The target is the toxin component of a toxin-antitoxin system from Alphaproteobacteria.

Target sequence: MEIEFDPAKDEANRQKHGVGLSLALVVLSNLVGEIPDERHDYGEARINGFGLVVGRLYVCTYTLRGEVFRVISVRKANKREQSKWLSA

Starting minibinder sequence: MRLKLDLPNRKEAEAMGLVRSVFAVENEKGEIVLLVAILDPAKRILTIAYVEDGKVVYLDFILTEEEAERFKDPKESEGVAAGVLVERQ

A model of the two together, with the target as the first chain:
């Protein structure tokens, strides 16, 4: 699989969430589920992918450009997301 | 930046009879690095991939029979991967 991302967004993600966007390589290779991002103002469809990394659920927001995943953000899943994907 | 992980994902590795593990290790700079490790048990080839300086690095190791058997045990697999990385670079 192949990902791409903006270095500026990578730095912003590290500051805000404590992880770099390169983590998406692992998140997207271990998906347990995906849903459309319901925010409508992006101009192109975004997807929230939920994947396990060393036993913890992460969320990767991305768009598809052919077979390449354009990564927008990566963060730990919150409590509601964990309940949805890990116990439902 | 563009990164490509040219290794089987969890589902593909299972279908191919490969042993896939993911670990978190701390590098010398104190940064957490994720390793994707895939063993082909028939050939005893362990491939370890990780991201360094904006690139995916791939390393291949031929394991002994004992090391390959230990890697199949989830409790041992990180120790096998770490040991091979330290001793064979």
């Amino acid at each position: 699989m192949e990902i791409e991302f903006d270095p500026a967004k990578d730095e912003a993600n590290r500051q805000k969430h404590g992880v770099g966007l390169s983590l998406a390589l692992v998140v997207l290779s271990n998906l347990v589920g995906e849903i459309p991002d319901e925010r409508h103002d992006y101009g192109e469809a975004r997807i929230n992918g939920f994947g396990l990394v060393v036993g913890r659920l992460y969320v990767c927001t991305y768009t598809l450009r052919g077979e390449v995943f354009r990564v927008i953000s990566v963060r730990k899943a919150n409590k509601r997301e964990q309940s949805k994907w890990l116990s439902a | 930046m563009r990164l490509k992980l040219d290794l089987p994902n969890r589902k593909e590795a299972e279908a191919m009879g490969l042993v896939r593990s993911v670990f978190a290790v701390e590098n010398e700079k104190g940064e957490i690095v994720l390793l994707v490790a895939i063993l082909d048990p028939a050939k005893r080839i362990l491939t370890i991939a990780y991201v360094e300086d904006g690139k995916v690095v791939y390393l291949d190791f031929i394991l002994t029979e004992e090391e390959a058997e230990r890697f199949k045990d989830p409790k041992e697999s990180e120790g096998v991967a770490a040991g091979v990385l330290v001793e064979r670079q």

All structures and effects on binding described here were computed, not measured in experiments.

The first mutant combined L34S and V51L and was predicted to be neutral. Leu34, on the binder's third strand, had rested against target Leu23, Val26 and Val53, whereas serine only grazed Val26. Binder position 51 went from brushing target Leu25 to brushing Ser22, and binder Val22 picked up a contact with target Asn30. Either Leu34 contributed little or the other changes offset its loss. The starting design remained the parent sequence, meaning the best design so far and the basis for the next mutant.

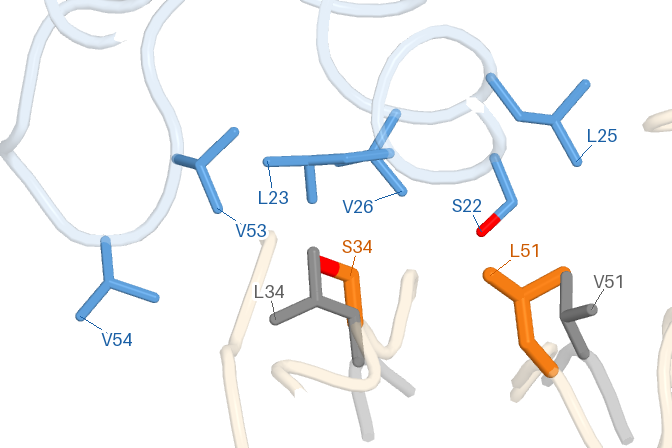
L34S and V51L near target Ser22, Leu23, Leu25, Val26 and Val53, with old side chains in gray, new ones in orange and target residues in blue. In every panel, a dashed line is a polar contact in that particular model; the description keeps to bonds found in a majority of the models.

R2E was also predicted to be neutral and was not kept. Arg2, on the binder's first strand, had formed salt bridges with target Glu2 and Glu4 and touched Val68. A glutamate would be expected to repel those acidic residues, but the mutant could not be placed reliably on the target, so its contacts offered no explanation.

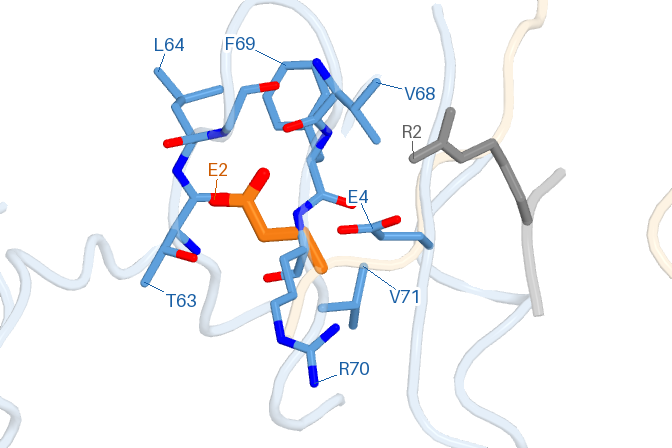
R2E overlaid on the parent's pose, near target Glu4, Arg65, Val68 and Arg70.

G83K, in the binder's third helix, made no difference to predicted binding and was dropped. Neither glycine nor lysine made a lasting contact with the target.

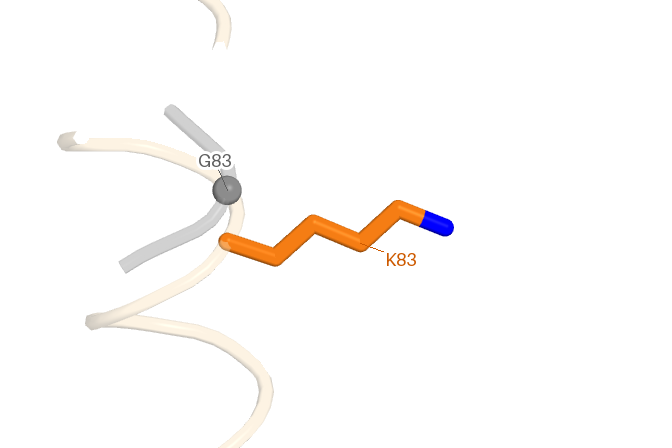
G83K, with no target residue close enough to be drawn.

The double mutant M1Q/L5K was predicted to bind more weakly and was discarded. Binder Met1 had lain against target Phe5 and shared a backbone hydrogen bond with it, while binder Leu5 had paired with the backbone of target Met1 and touched Leu25. With both residues polar, no dependable binding mode emerged. Their hydrophobic side chains may have helped secure the strand pairing, though the two effects could not be separated.

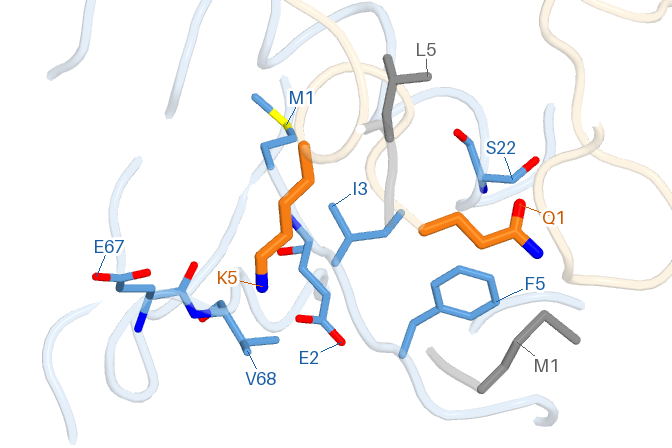
M1Q and L5K overlaid on the parent's pose, near target Met1, Glu2, Ile3 and Phe5.

V22L, on the binder's second strand, was predicted to be neutral. Leucine contacted target Val26 just as valine had, while binder Arg20 lost a hydrogen bond to target Ser29. The extra bulk found no new partner, and the parent sequence stayed as it was.

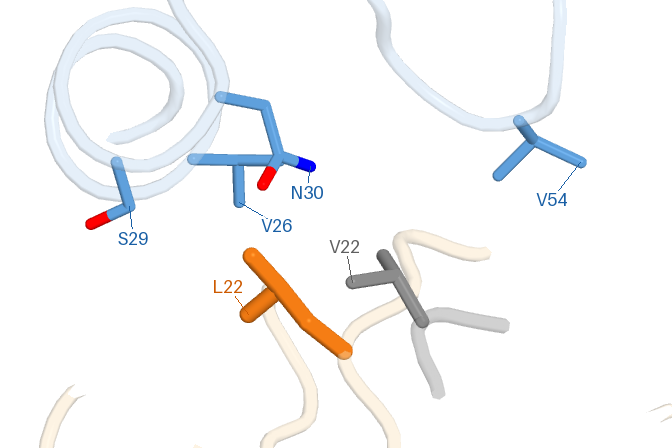
V22L beside target Val26, Ser29, Asn30 and Val54.

L5Q was predicted to impair binding and was rejected. Where leucine had provided a backbone hydrogen bond to target Met1 and a nonpolar contact with Leu25, the glutamine mutant had no well-defined position on the target. Glutamine can form the same backbone bond, so the loss probably reflected the more polar side chain.

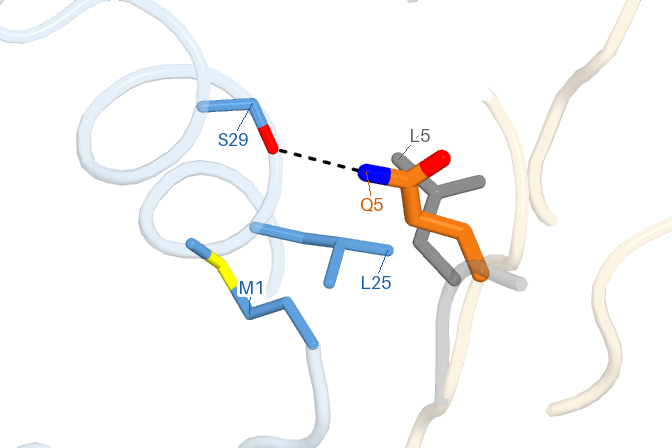
L5Q beside target Met1, Leu25 and Ser29.

Together, V22T and L34Y were predicted to improve binding greatly. Binder Thr22 kept the contact with target Val26 and added a hydrogen bond to the backbone of Val54. Threonine has nearly the shape of valine, so it can supply a hydroxyl without needing more room. Binder Tyr34 still met target Leu23 and Val53 but reached Val54 in place of Val26, which gained a contact with binder Val36. The hydrogen bond and the broad ring over this hydrophobic patch could both have helped, and neither substitution was isolated. This mutant became the parent sequence.

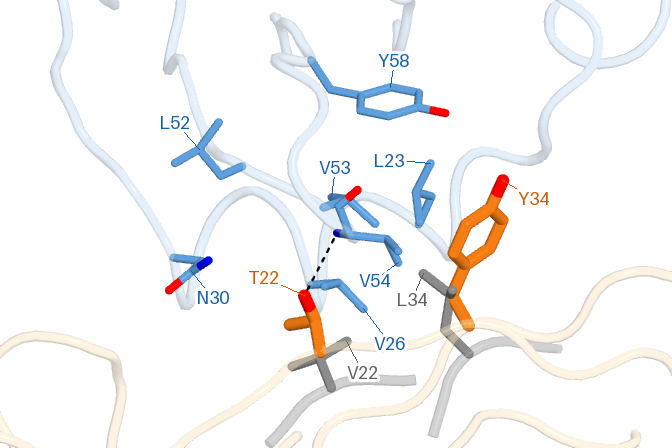
V22T and L34Y among target Leu23, Val26, Asn30, Val53 and Val54.

R2K was predicted to leave binding unchanged and was not adopted. In this parent, binder Arg2 touched target Glu2, Glu4 and Val68, with a salt bridge to Glu2. Lysine retained only the Glu4 contact, suggesting that the salt bridge was worth little, as is common when water competes for the charges.

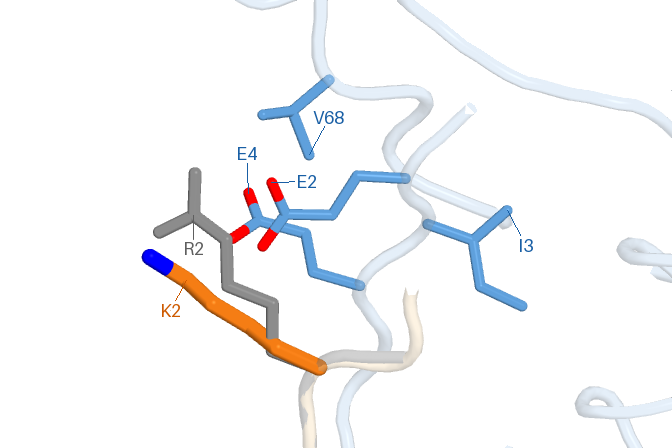
R2K beside target Glu2, Ile3, Glu4 and Val68.

F23A, on the binder's second strand, was predicted to be beneficial. Both phenylalanine and alanine made only glancing contact with target Val54, so the contacts did not explain the gain. Removing the ring may have let the strand carrying binder Thr22 settle more comfortably. Ala23 was carried into the parent sequence.

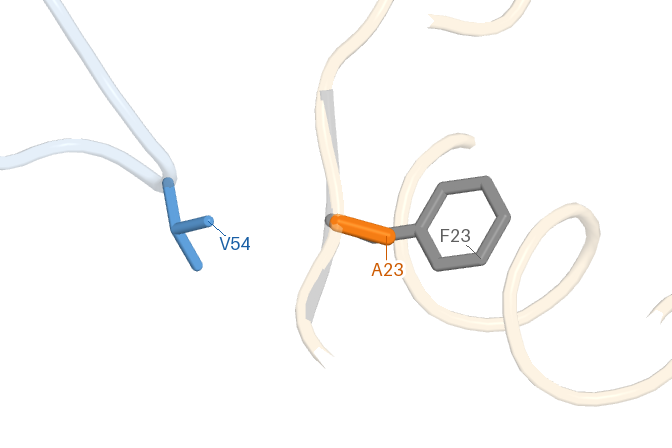
F23A beside target Val54.

The L5Y mutant was predicted to bind much more weakly and was set aside. Tyrosine preserved the backbone hydrogen bond to target Met1 and even touched Leu25, which binder Leu5 no longer did in this parent. No lost contact accounted for the drop, but the large ring or its hydroxyl may have fitted poorly beside the paired strands.

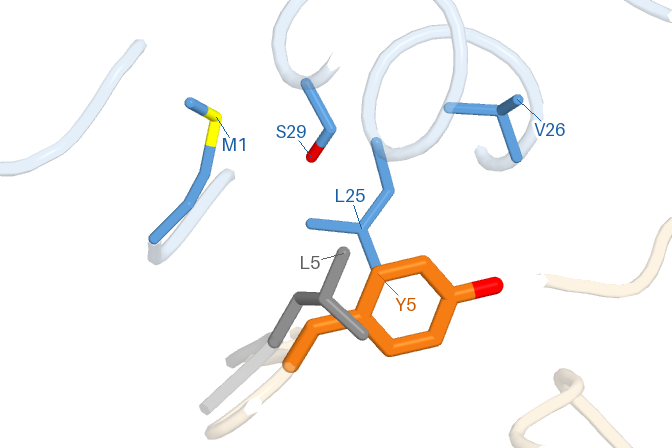
L5Y near target Met1, Leu25, Val26 and Ser29.

Combining L3F with Y34F was predicted to be strongly deleterious, and neither was kept. Binder Leu3 had nestled among target Ile3, Phe5, Ser22 and Leu25. Phenylalanine kept the backbone hydrogen bond to Ile3 but lost Ser22, and binder Met1 gained a contact with target Pro7. Binder Phe34 met the same target residues as tyrosine had, namely Leu23, Val53 and Val54. An oversized ring at position 3 may have displaced the first strand, although a cost from losing the tyrosine hydroxyl could not be excluded.

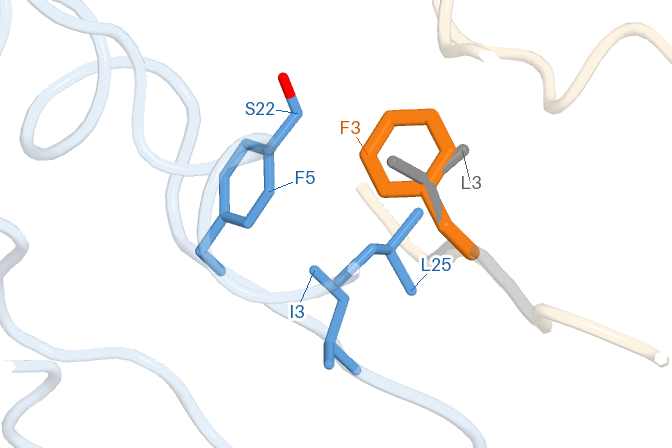
L3F among target Ile3, Phe5, Ser22 and Leu25.

For Y34H, the predicted effect was neutral. The smaller, more polar ring stayed against target Leu23 and Val53 but no longer reached Val54. That contact, and tyrosine itself, therefore seemed dispensable, although the parent sequence retained Tyr34.

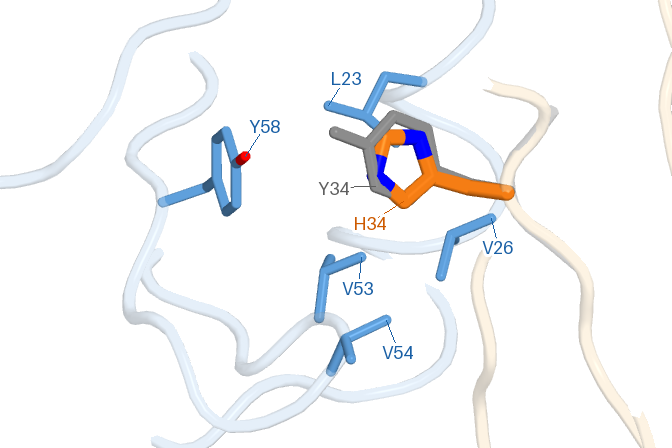
Y34H near target Leu23, Val26, Val53, Val54 and Tyr58.

R10A, in the binder's first helix, was likewise predicted to be neutral and was left out. Alanine gave up arginine's hydrogen bond to the backbone of target Leu31, yet kept the backbone hydrogen bond with Ser29 and the contact with Asn30. The useful interactions here apparently did not need a long side chain.

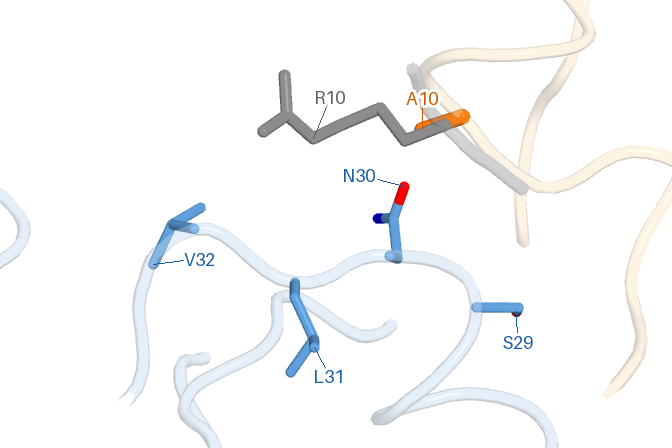
R10A beside target Ser29, Asn30, Leu31 and Val32.

With R20F, the binder was predicted to bind more tightly. Arg20, on its second strand, had hydrogen-bonded to target Ser29 and Asn30, and phenylalanine replaced those bonds with packing against both residues. In addition, binder Leu5 came into contact with the target's Met1, and binder Arg10 gained a hydrogen bond to target Asn30. A rigid ring may have covered this surface at less cost than a flexible, charged side chain that must shed water. Phe20 joined the parent sequence.

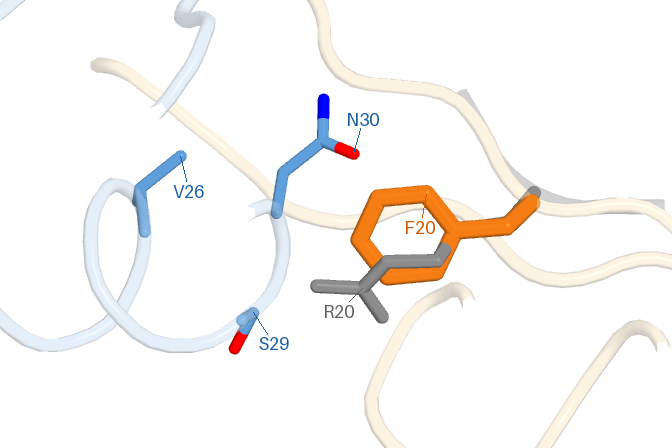
R20F beside target Val26, Ser29 and Asn30.

L5V was predicted to be deleterious, so leucine stayed. Valine maintained the backbone hydrogen bond to target Met1, but its side chain leaned on target Leu25 instead of Met1, and binder Leu3 lost its contact with target Ser22. Taken with the glutamine and tyrosine mutants, this suggested that the site needed leucine's length and shape as well as its hydrophobicity.

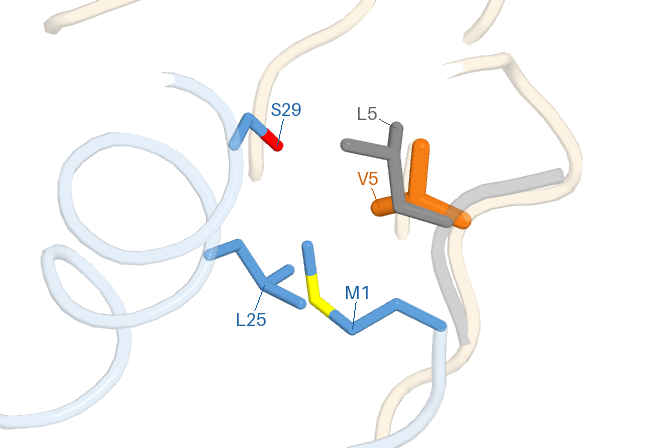
L5V near target Met1, Leu25 and Ser29.

A24Q had no appreciable effect on predicted binding and was not carried forward. Ala24, on the binder's second strand, had scarcely reached target Val54, whereas glutamine lay against it. Placing a polar side chain on a nonpolar one presumably offered little net gain.

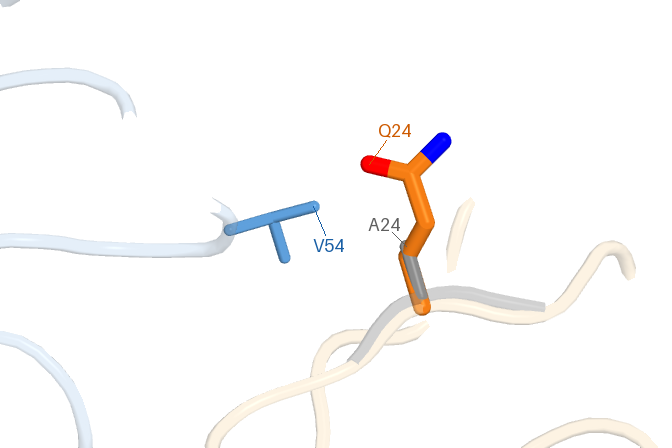
A24Q beside target Val54.

The R2K/K4N mutant was predicted to be neutral, leaving the parent sequence unchanged. Binder Arg2 had contacted target Glu2 and Glu4, with a salt bridge to Glu2, and binder Lys4 had also rested on Glu2. Their replacements only skimmed the target strand, again implying that these side-chain contacts added little.

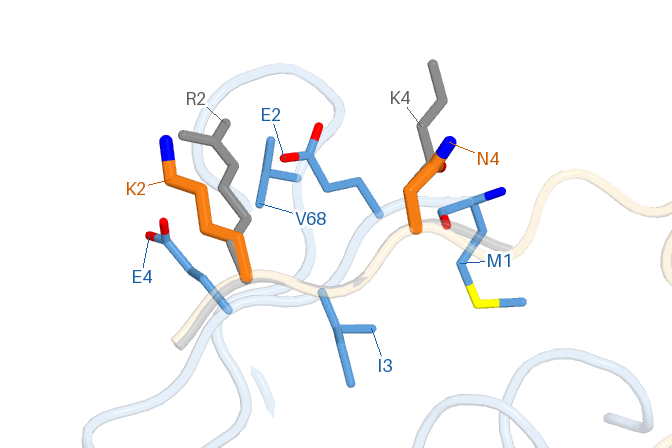
R2K and K4N near target Met1, Glu2, Ile3, Glu4 and Val68.

The best design overall carried R20F, V22T, F23A and L34Y. It was predicted to bind far more tightly than the starting sequence, and its interface was modelled with confidence.

Final sequence: MRLKLDLPNRKEAEAMGLVFSTAAVENEKGEIVYLVAILDPAKRILTIAYVEDGKVVYLDFILTEEEAERFKDPKESEGVAAGVLVERQ

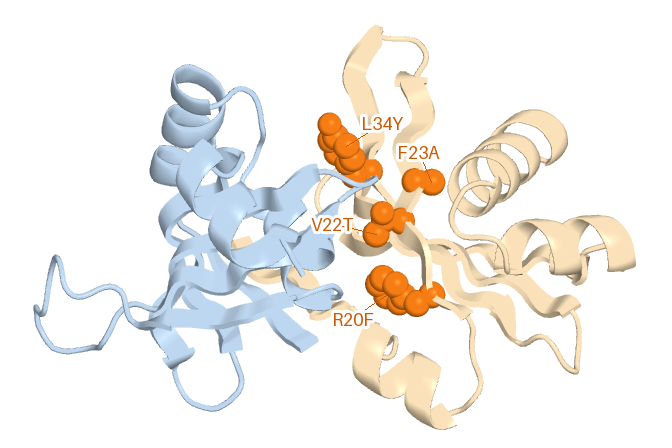
The whole final complex, with the target in pale blue, the binder in pale orange and the side chains changed by R20F, V22T, F23A and L34Y as orange spheres.

Overall, the predictions favored a binder whose Met1, Leu3 and Leu5 paired through the backbone with target Phe5, Ile3 and Met1, respectively, and backed that pairing with hydrophobic side chains. Leucine outperformed every replacement tried at position 5. The case for methionine at 1 and leucine at 3 was less direct, since each was changed only in a double mutant.

Over the target patch formed by Leu23, Val26, Val53 and Val54, they favored the combination of threonine at binder position 22, hydrogen-bonded to the target backbone, and a ring at 34, where tyrosine and histidine fared similarly. They also preferred phenylalanine at binder position 20, against target Ser29 and Asn30, and a small residue at 23. Binder Asn9 and Arg10 bordered target Ser29, while binder Val36, Val51 and Glu78 completed the interface at target Val26, Ser22 and Val54.

The charged side chains at binder positions 2, 4 and 10 could be exchanged with little predicted effect. The choices to avoid were a polar, shorter or aromatic residue at position 5, a bulky ring at 23 and probably a ring at 3.